The starting design is a 65-residue minibinder with three helices. Its target is a peptidase C39 domain-containing protein from Spirochaetales. The binder lays its first helix across a hydrophobic patch and runs the following loop alongside a target strand.

Target sequence: MSRIKQVLQHDESDCGPACISIILQYYGKTIPLRKIRAVAGTDKIGTSGFGISKACETFGLDCEGFMAPQKEKISEIIFPAIFHIKTEIEHYVVVYKIKKNKVYISDPAIGLIKEDLKSFLEKWSGVFFFSF

Starting binder: SRKEKLIEILRRAKKIAKEFGIPGGFYEDIKHYFESLLEALKEKEGAKAKLEELKEIYKEFEELQ

Backbone model:
């Protein structure tokens, strides 16, 4: 499997397409961000969950959305996957590893970061998308 | 590896779902995904052989747990 790469968004509305790009690159596919935006239906406020799944499948990855009823079971999730987080704005990030209570994230707004598991769980909506 | 086996299992299940026009959705976990696919496939005409195949794939998933 390919390693996780950094894909930075051009503005706040592109976090979904950037996450999709990260996943596509992980599977060896390079698709221009503008094409991902178009298929995902990204607008000025963001990308819907259906847009994420549609874009992944359009570019050759199977994808399903999940709403985890028990967030503490996050370690049972297969990574990488796209996670919906809620702060002051809604945002998408890719989680690619959890180890020793640290969540390893490719965040389109920041780059590659690590976050304490407890802090991440407070932001996570429970929604994620797994591509395969 | 276990991850690679699980991904292969999911790909086989999704292939059956796509063959019968079962759309993607939002699921609680992989177990719920399989249960939802099995239920949806029961509603599809001509699906008897693939329903049995999906049940076998689900058994493979359960054995992997």
């Amino acid at each position: 499997m390919s390693r996780i790469k950094q894909v930075l968004q051009h503005d706040e509305s592109d976090c979904g397409p950037a996450c999709i790009s990260i996943i596509l690159q992980y599977y060896g596919k390079t698709i221009p961000l503008r094409k991902i935006r178009a298929v995902a239906g990204t607008d000025k406020i963001g990308t819907s969950g259906f847009g994420i799944s549609k874009a992944c499948e359009t570019f050759g990855l199977d994808c399903e959305g999940f709403m985890a009823p028990q967030k503490e079971k996050i370690s049972e999730i297969i990574f990488p996957a796209i996670f919906h987080i809620k702060t002051e704005i809604e945002h998408y990030v890719v989680v690619y590893k959890i180890k020793k209570n640290k969540v390893y994230i490719s965040d389109p707004a920041i780059g590659l970061i690590k976050e304490d598991l407890k802090s991440f769980l407070e932001k996570w909506s429970g929604v994620f998308f797994f591509s395969f | 590896s276990r991850k690679e086996k699980l991904i292969e299992i999911l790909r086989r299940a999704k292939k059956i779902a796509k063959e019968f026009g079962i759309p993607g959705g939002f699921y609680e976990d992989i177990k719920h995904y399989f249960e939802s696919l099995l239920e949806a496939l029961k509603e599809k005409e001509g699906a008897k052989a693939k329903l049995e195949e999906l049940k076998e794939i689900y058994k493979e998933f359960e054995e992997l747990q």

On the binder's first helix, Lys3 and Leu6 rest on target Ile78, Leu10 and Arg11 meet target Phe132, and Lys14 and Lys18 form salt bridges with acidic side chains. In the loop, Gly25 and Tyr27 pair with the target's backbone. Every structure here, and every gain or loss, is a computational estimate rather than a measurement.

Each mutant is built on the template, meaning the best design so far. Residues belong to the binder unless marked as the target's.

If Tyr27 to Ile and Glu28 to Phe go into the binder, is the complex more or less stable?

Prediction: Much less stable. In the template, Tyr27 lies against target Glu64 and Phe66, and Glu28 against target Pro69. The mutant cannot be placed reliably, and either loop mutation could be responsible.

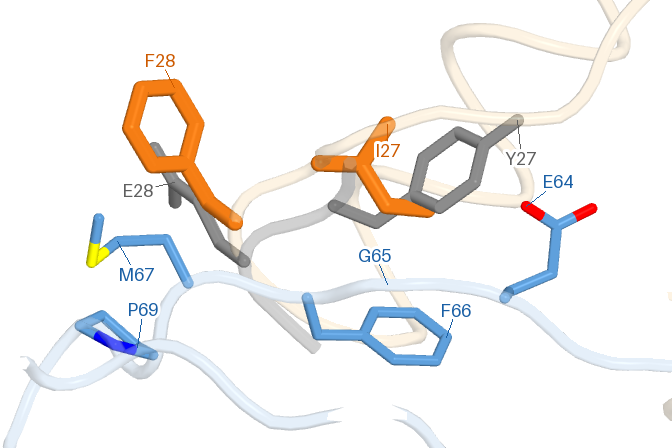
Tyr27 to Ile and Glu28 to Phe near target Glu64, Phe66 and Pro69, with old side chains gray, new ones orange and target residues blue. Dashes in these pictures mark polar contacts in a single prediction; only those that persist from model to model count as bonds in the text.

Is the mutant with Ile7 to Glu and Phe26 to Tyr a stronger or weaker binder than the template?

Prediction: A far weaker one. Ile7 grazes target Phe130 and Phe132, while Phe26 sits on target Gly65, Phe66 and Phe129. No dependable binding arrangement emerges for the mutant, perhaps because both mutations bring polar groups to hydrophobic surfaces.

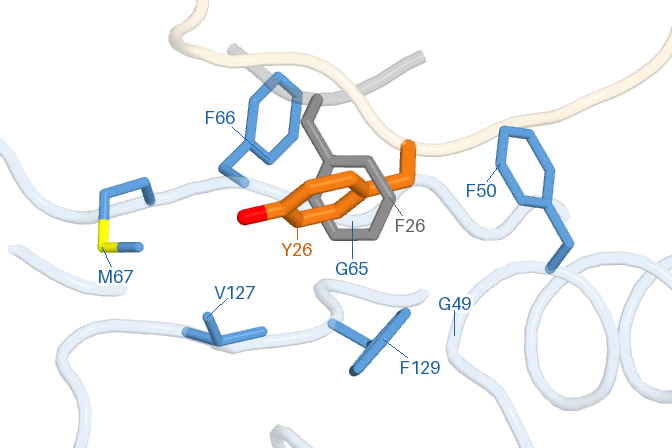
Phe26 to Tyr beside target Gly65, Phe66 and Phe129.

What happens to affinity when Leu6 to Tyr and Glu28 to Lys are introduced?

Prediction: Affinity falls. The larger Tyr6 still meets target Ile78, and Lys28 still meets target Pro69 despite its reversed charge. These unchanged contacts do not explain the loss.

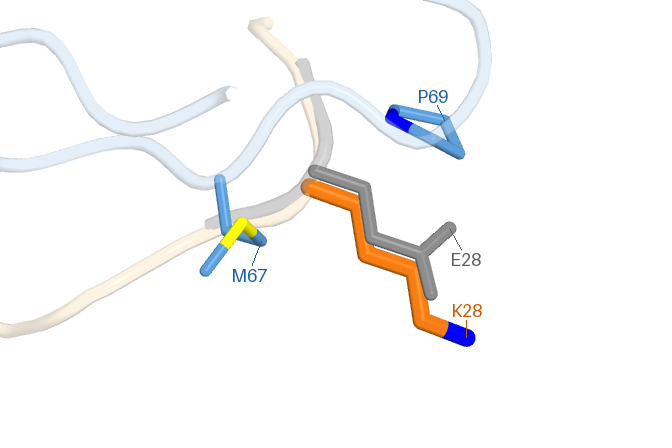
Glu28 to Lys beside target Met67 and Pro69.

With Arg11 to Val and Tyr27 to Ala, is the complex more or less stable?

Prediction: Much less stable. Arg11 leans on target Phe132, and Tyr27 on target Glu64 and Phe66. Shortening both plausibly removes packing, though the mutant's position is too uncertain to show this.

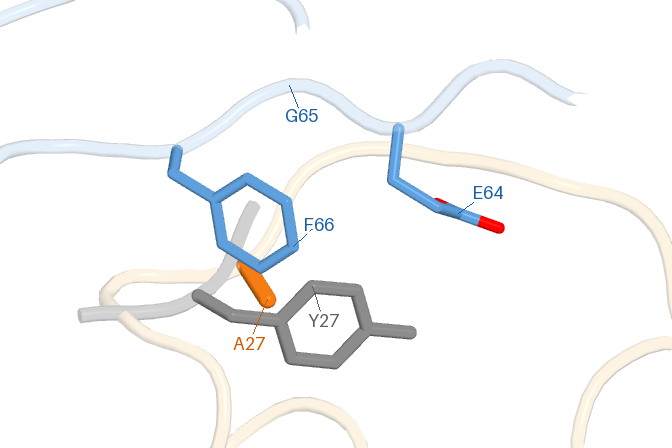
Tyr27 to Ala beside target Glu64, Gly65 and Phe66.

Does Gly24 to Ser make a stronger binder or a weaker one?

Prediction: A stronger binder. Gly24, in the loop, only brushes target Glu64, whereas serine hydrogen bonds to target Glu57 and the backbone of target Cys63. These bonds probably anchor the loop, outweighing a lost hydrogen bond between Lys3 and target Tyr26. This mutant becomes the template.

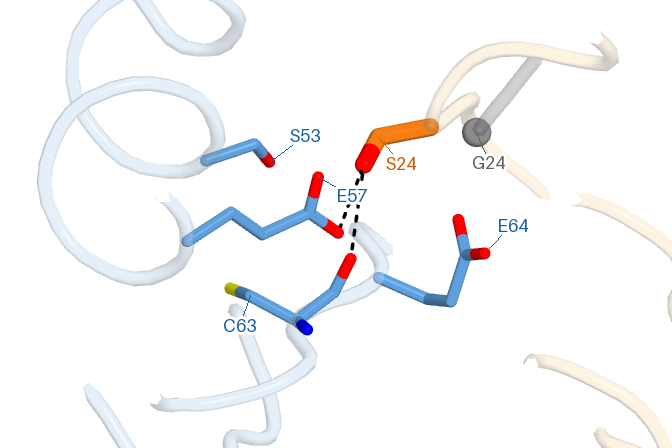
Gly24 to Ser beside target Glu57, Cys63 and Glu64.

How does affinity respond to Leu38 to Ile and Glu62 to Leu in the binder?

Prediction: Affinity rises. The positions lie in the second and third helices, and neither keeps contact with the target before or after. An effect on the binder's own fold is possible, but the interface offers no explanation. Both mutations join the template.

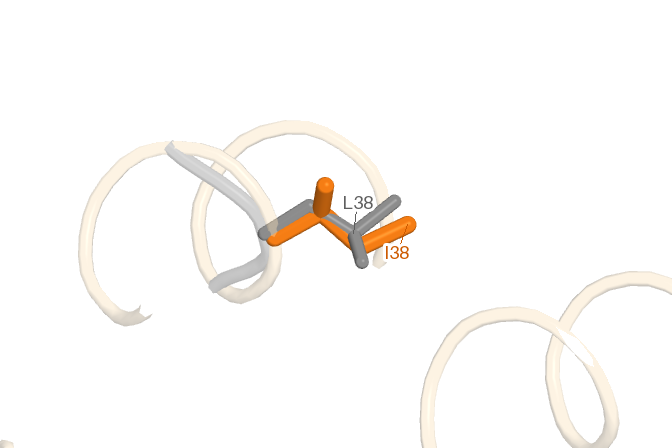
Leu38 to Ile, with no target residue close enough to draw.

If Lys3 to Arg and Leu10 to Ala go in, does the complex gain or lose stability?

Prediction: It loses stability. Arg3 hydrogen bonds to target Tyr26 but gives up lysine's hold on target Ile78 and the backbone of target Phe79. Ala10 keeps target Phe132 but no longer reaches target Phe130, which Ile30 now touches. Either loss could matter.

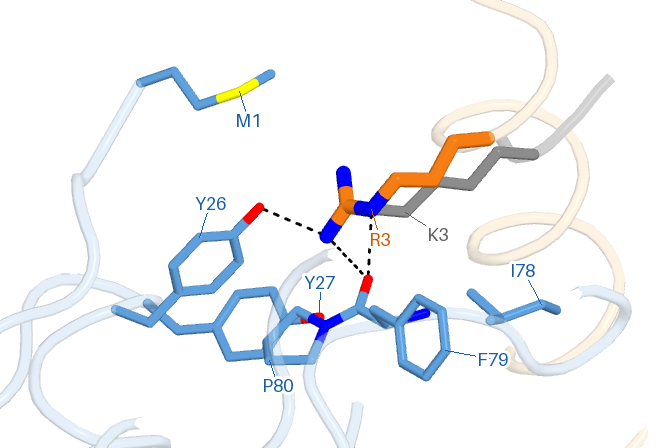
Lys3 to Arg beside target Tyr26, Ile78 and Phe79.

Which better describes the mutant with Lys18 to Arg and Ile30 to Val: stronger or weaker than the template?

Prediction: Weaker. Arg18 preserves the salt bridge to target Asp62, and Val30, on the second helix, skims target Phe66 as isoleucine does. The contacts leave the cause unclear.

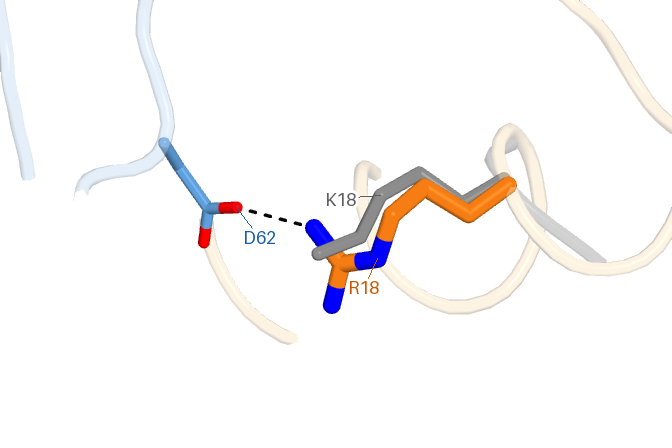
Lys18 to Arg beside target Asp62.

What happens to affinity with Ser24 to Gly and Leu62 to Glu?

Prediction: Affinity falls sharply. Gly24 bonds to target Glu57 through its backbone but lacks serine's bond to target Cys63, while binder position 62 stays off the interface. Lys3 changes partners, and Leu6 leaves target Ile78. Only Ile38 now differs from the start, so it appears unable to sustain the earlier gains alone.

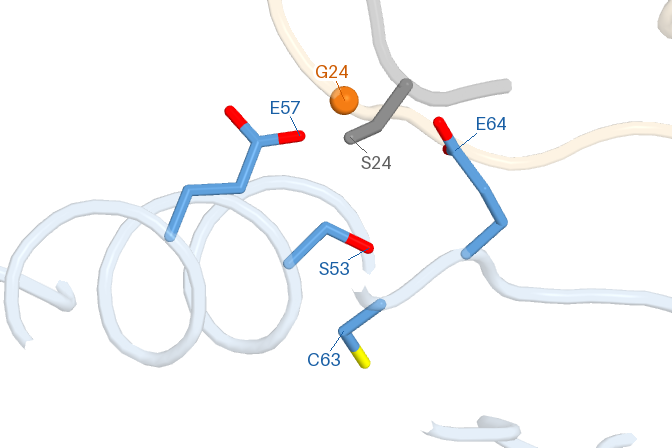
Ser24 to Gly beside target Glu57 and Cys63.

If Ile7 to Leu goes into the binder, is the complex more or less stable?

Prediction: Much less stable. In this template Ile7 rests on target Phe130. Leucine also reaches target Ile78 and Phe132, but Lys3 loses its bond to the backbone of target Phe79. The differently branched side chain may unseat the helix even while touching more of the target.

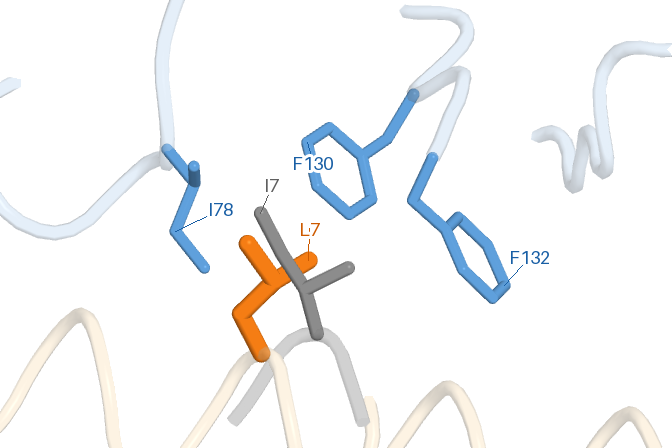
Ile7 to Leu beside target Ile78, Phe130 and Phe132.

Do Phe26 to Arg and Tyr33 to Leu give a stronger binder or a weaker one?

Prediction: A weaker one. Arg26 keeps target Gly65 and Phe66 and extends to target Met67 and Val127, bringing a charge into hydrophobic surroundings. On the second helix, Leu33 touches target Glu64 and Phe66 but cannot make tyrosine's hydrogen bond to that glutamate. Either change may be costly.

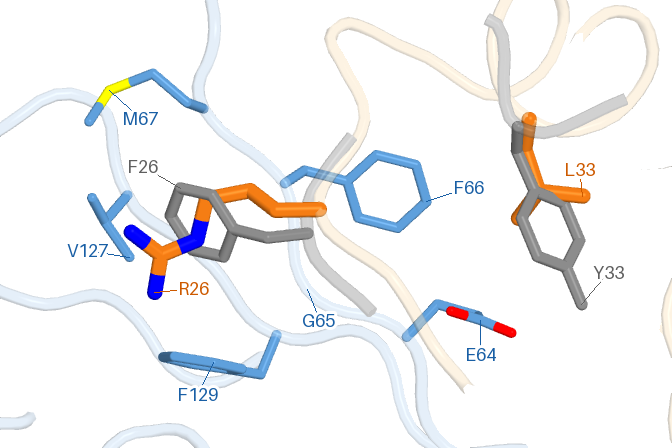
Phe26 to Arg and Tyr33 to Leu beside target Glu64, Phe66, Met67 and Val127.

What does Arg11 to Leu do to affinity?

Prediction: Affinity drops steeply. Both side chains lie against target Phe132, so the contacts do not account for it. Arginine's charge may suit the acidic surface nearby, an advantage that leucine and the earlier valine both lack.

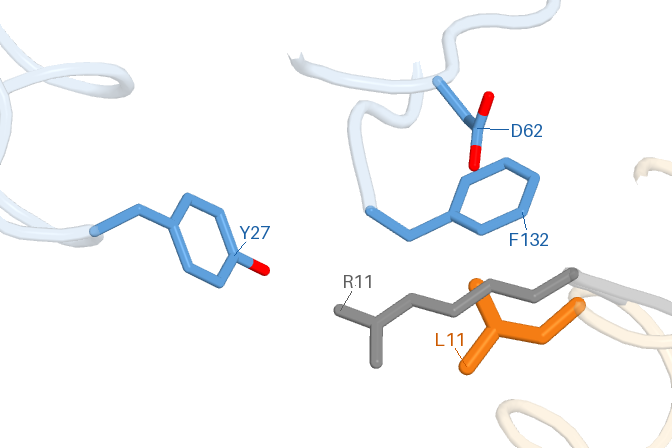
Arg11 to Leu beside target Tyr27, Asp62 and Phe132.

With Phe26 to Met and Glu63 to Lys, is the complex more or less stable?

Prediction: More stable. The template's Phe26 touches target Gly65 and Phe66, and Met26 adds target Met67 and Phe129. A flexible hydrophobic chain may follow this surface better than a rigid ring. Lys63, on the third helix, has no lasting target contact, like the glutamate it replaces, but may still contribute. Both mutations enter the template.

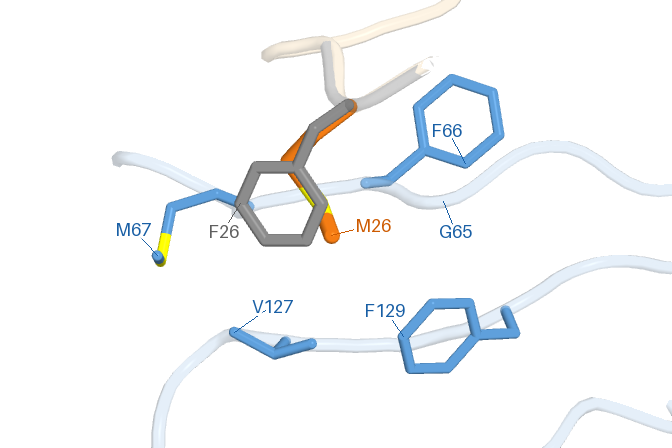
Phe26 to Met beside target Phe66, Met67 and Phe129.

Is the mutant with Glu28 to Lys and Tyr33 to Gln a stronger or weaker binder?

Prediction: A far weaker one. In the template, Glu28 only skirts target residues Phe66 to Pro69, while Tyr33 presses against target Glu64 and hydrogen bonds to it. The mutant has no trustworthy placement. Losing the tyrosine is a plausible cause, but Lys28 also appears in an earlier unfavorable pair.

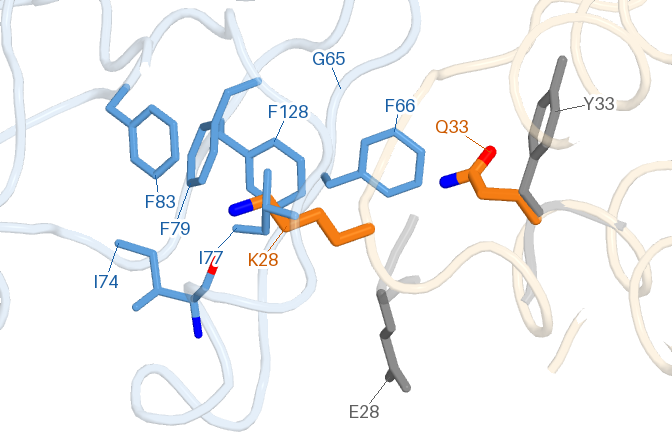
Glu28 to Lys and Tyr33 to Gln, laid onto the template's pose, near target Gly65, Phe66 and Ile77.

What happens to affinity when Ile7 to Tyr and Gly25 to Asn are introduced?

Prediction: Affinity falls sharply. Tyr7 spreads beyond target Phe130 to target Ile78 and Phe132, echoing leucine at this position. Asn25 keeps the backbone bonds to target Glu64 and Gly65, while Tyr27 replaces Lys14 in packing against that glutamate. Crowding at position 7 or loss of glycine's flexibility could be responsible.

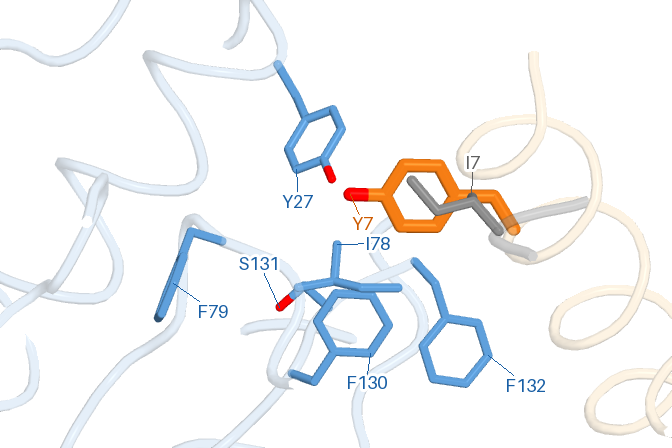
Ile7 to Tyr beside target Ile78, Phe130 and Phe132.

If Lys3 to Val and Met26 to Leu go in, is the complex more or less stable?

Prediction: Much less stable. The binder shifts, and neither new residue stays in touch with the target. Gone are lysine's contacts with target Ile78 and Phe79 and methionine's with the patch around target Phe66. Which mutation drives the shift is unresolved.

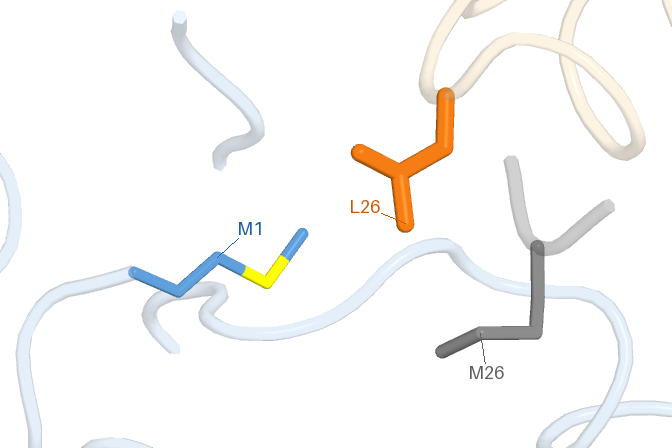
Met26 to Leu near target Met1, with the old binder laid onto the new pose.

Does Ile30 to Lys make a stronger binder or a weaker one?

Prediction: A weaker one. Isoleucine grazes target Phe66, and lysine adds only glancing contacts with target Glu76 and Ile78, the latter now also met by Ile7. Isoleucine may support local packing better than a charged or smaller residue, though the contacts do not settle this.

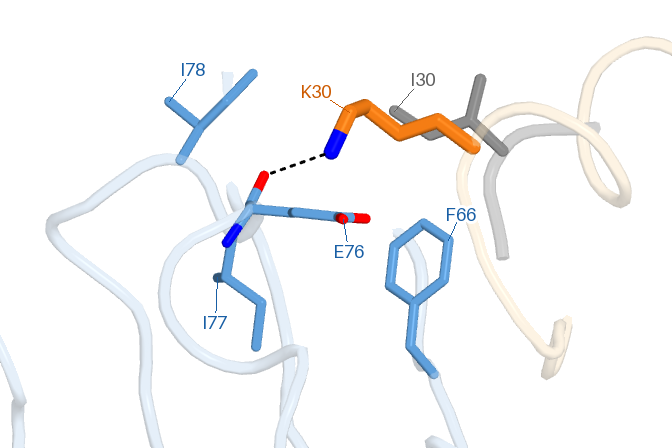
Ile30 to Lys beside target Phe66, Glu76 and Ile78.

How does affinity respond to Ser24 to Ala and Tyr27 to Gln?

Prediction: Affinity drops steeply. Ala24 has no hydroxyl and loses the bonds to target Glu57 and Cys63. Gln27 keeps its backbone bond to target Met67 but lets go of target Gly65 and Phe66. Gly25 loses its backbone bonds too, suggesting that the loop peels away from the strand.

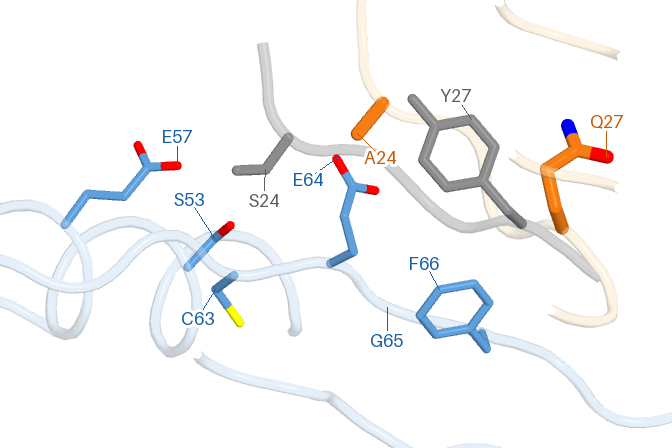
Ser24 to Ala and Tyr27 to Gln beside target Glu57, Cys63, Gly65 and Phe66.

The best design overall carries Gly24 to Ser, Phe26 to Met, Leu38 to Ile, Glu62 to Leu and Glu63 to Lys. It is predicted to bind far better than the start, with a confidently modelled interface.

Final binder: SRKEKLIEILRRAKKIAKEFGIPSGMYEDIKHYFESLIEALKEKEGAKAKLEELKEIYKEFLKLQ

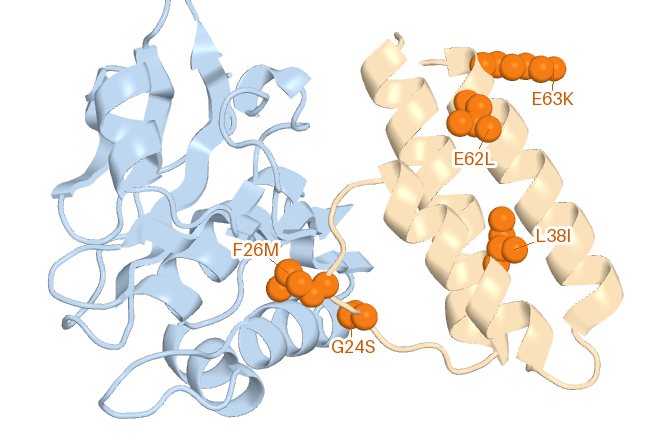
The final complex, with the target pale blue, the binder pale orange and side chains that differ from the start as orange spheres.

Against this target, the predictions favor a loop whose Gly25 and Tyr27 pair with the backbone of target Gly65 and Met67. Around that pairing they favor a small hydrogen-bonding serine at 24, an aromatic ring at 27, and a tyrosine at 33 that bonds to target Glu64. Flexible, hydrophobic methionine suits 26, although its benefit is not separated from that of Lys63. Ile38 and Leu62 help as a pair from outside the interface.

On the first helix, the predictions favor Leu6, Ile7 and Leu10 over target Ile78, Phe130 and Phe132, bordered by long, positive side chains: Lys3 at the backbone of target Phe79, Arg11 on target Phe132, and Lys14 and Lys18 facing target Glu57, Asp62 and Glu64. Single mutations argue against leucine at 7 or 11 and lysine at 30. Paired mutations warn, less directly, against polar groups at 26, shortening Lys3 or Leu10, and replacing Tyr27 or Tyr33.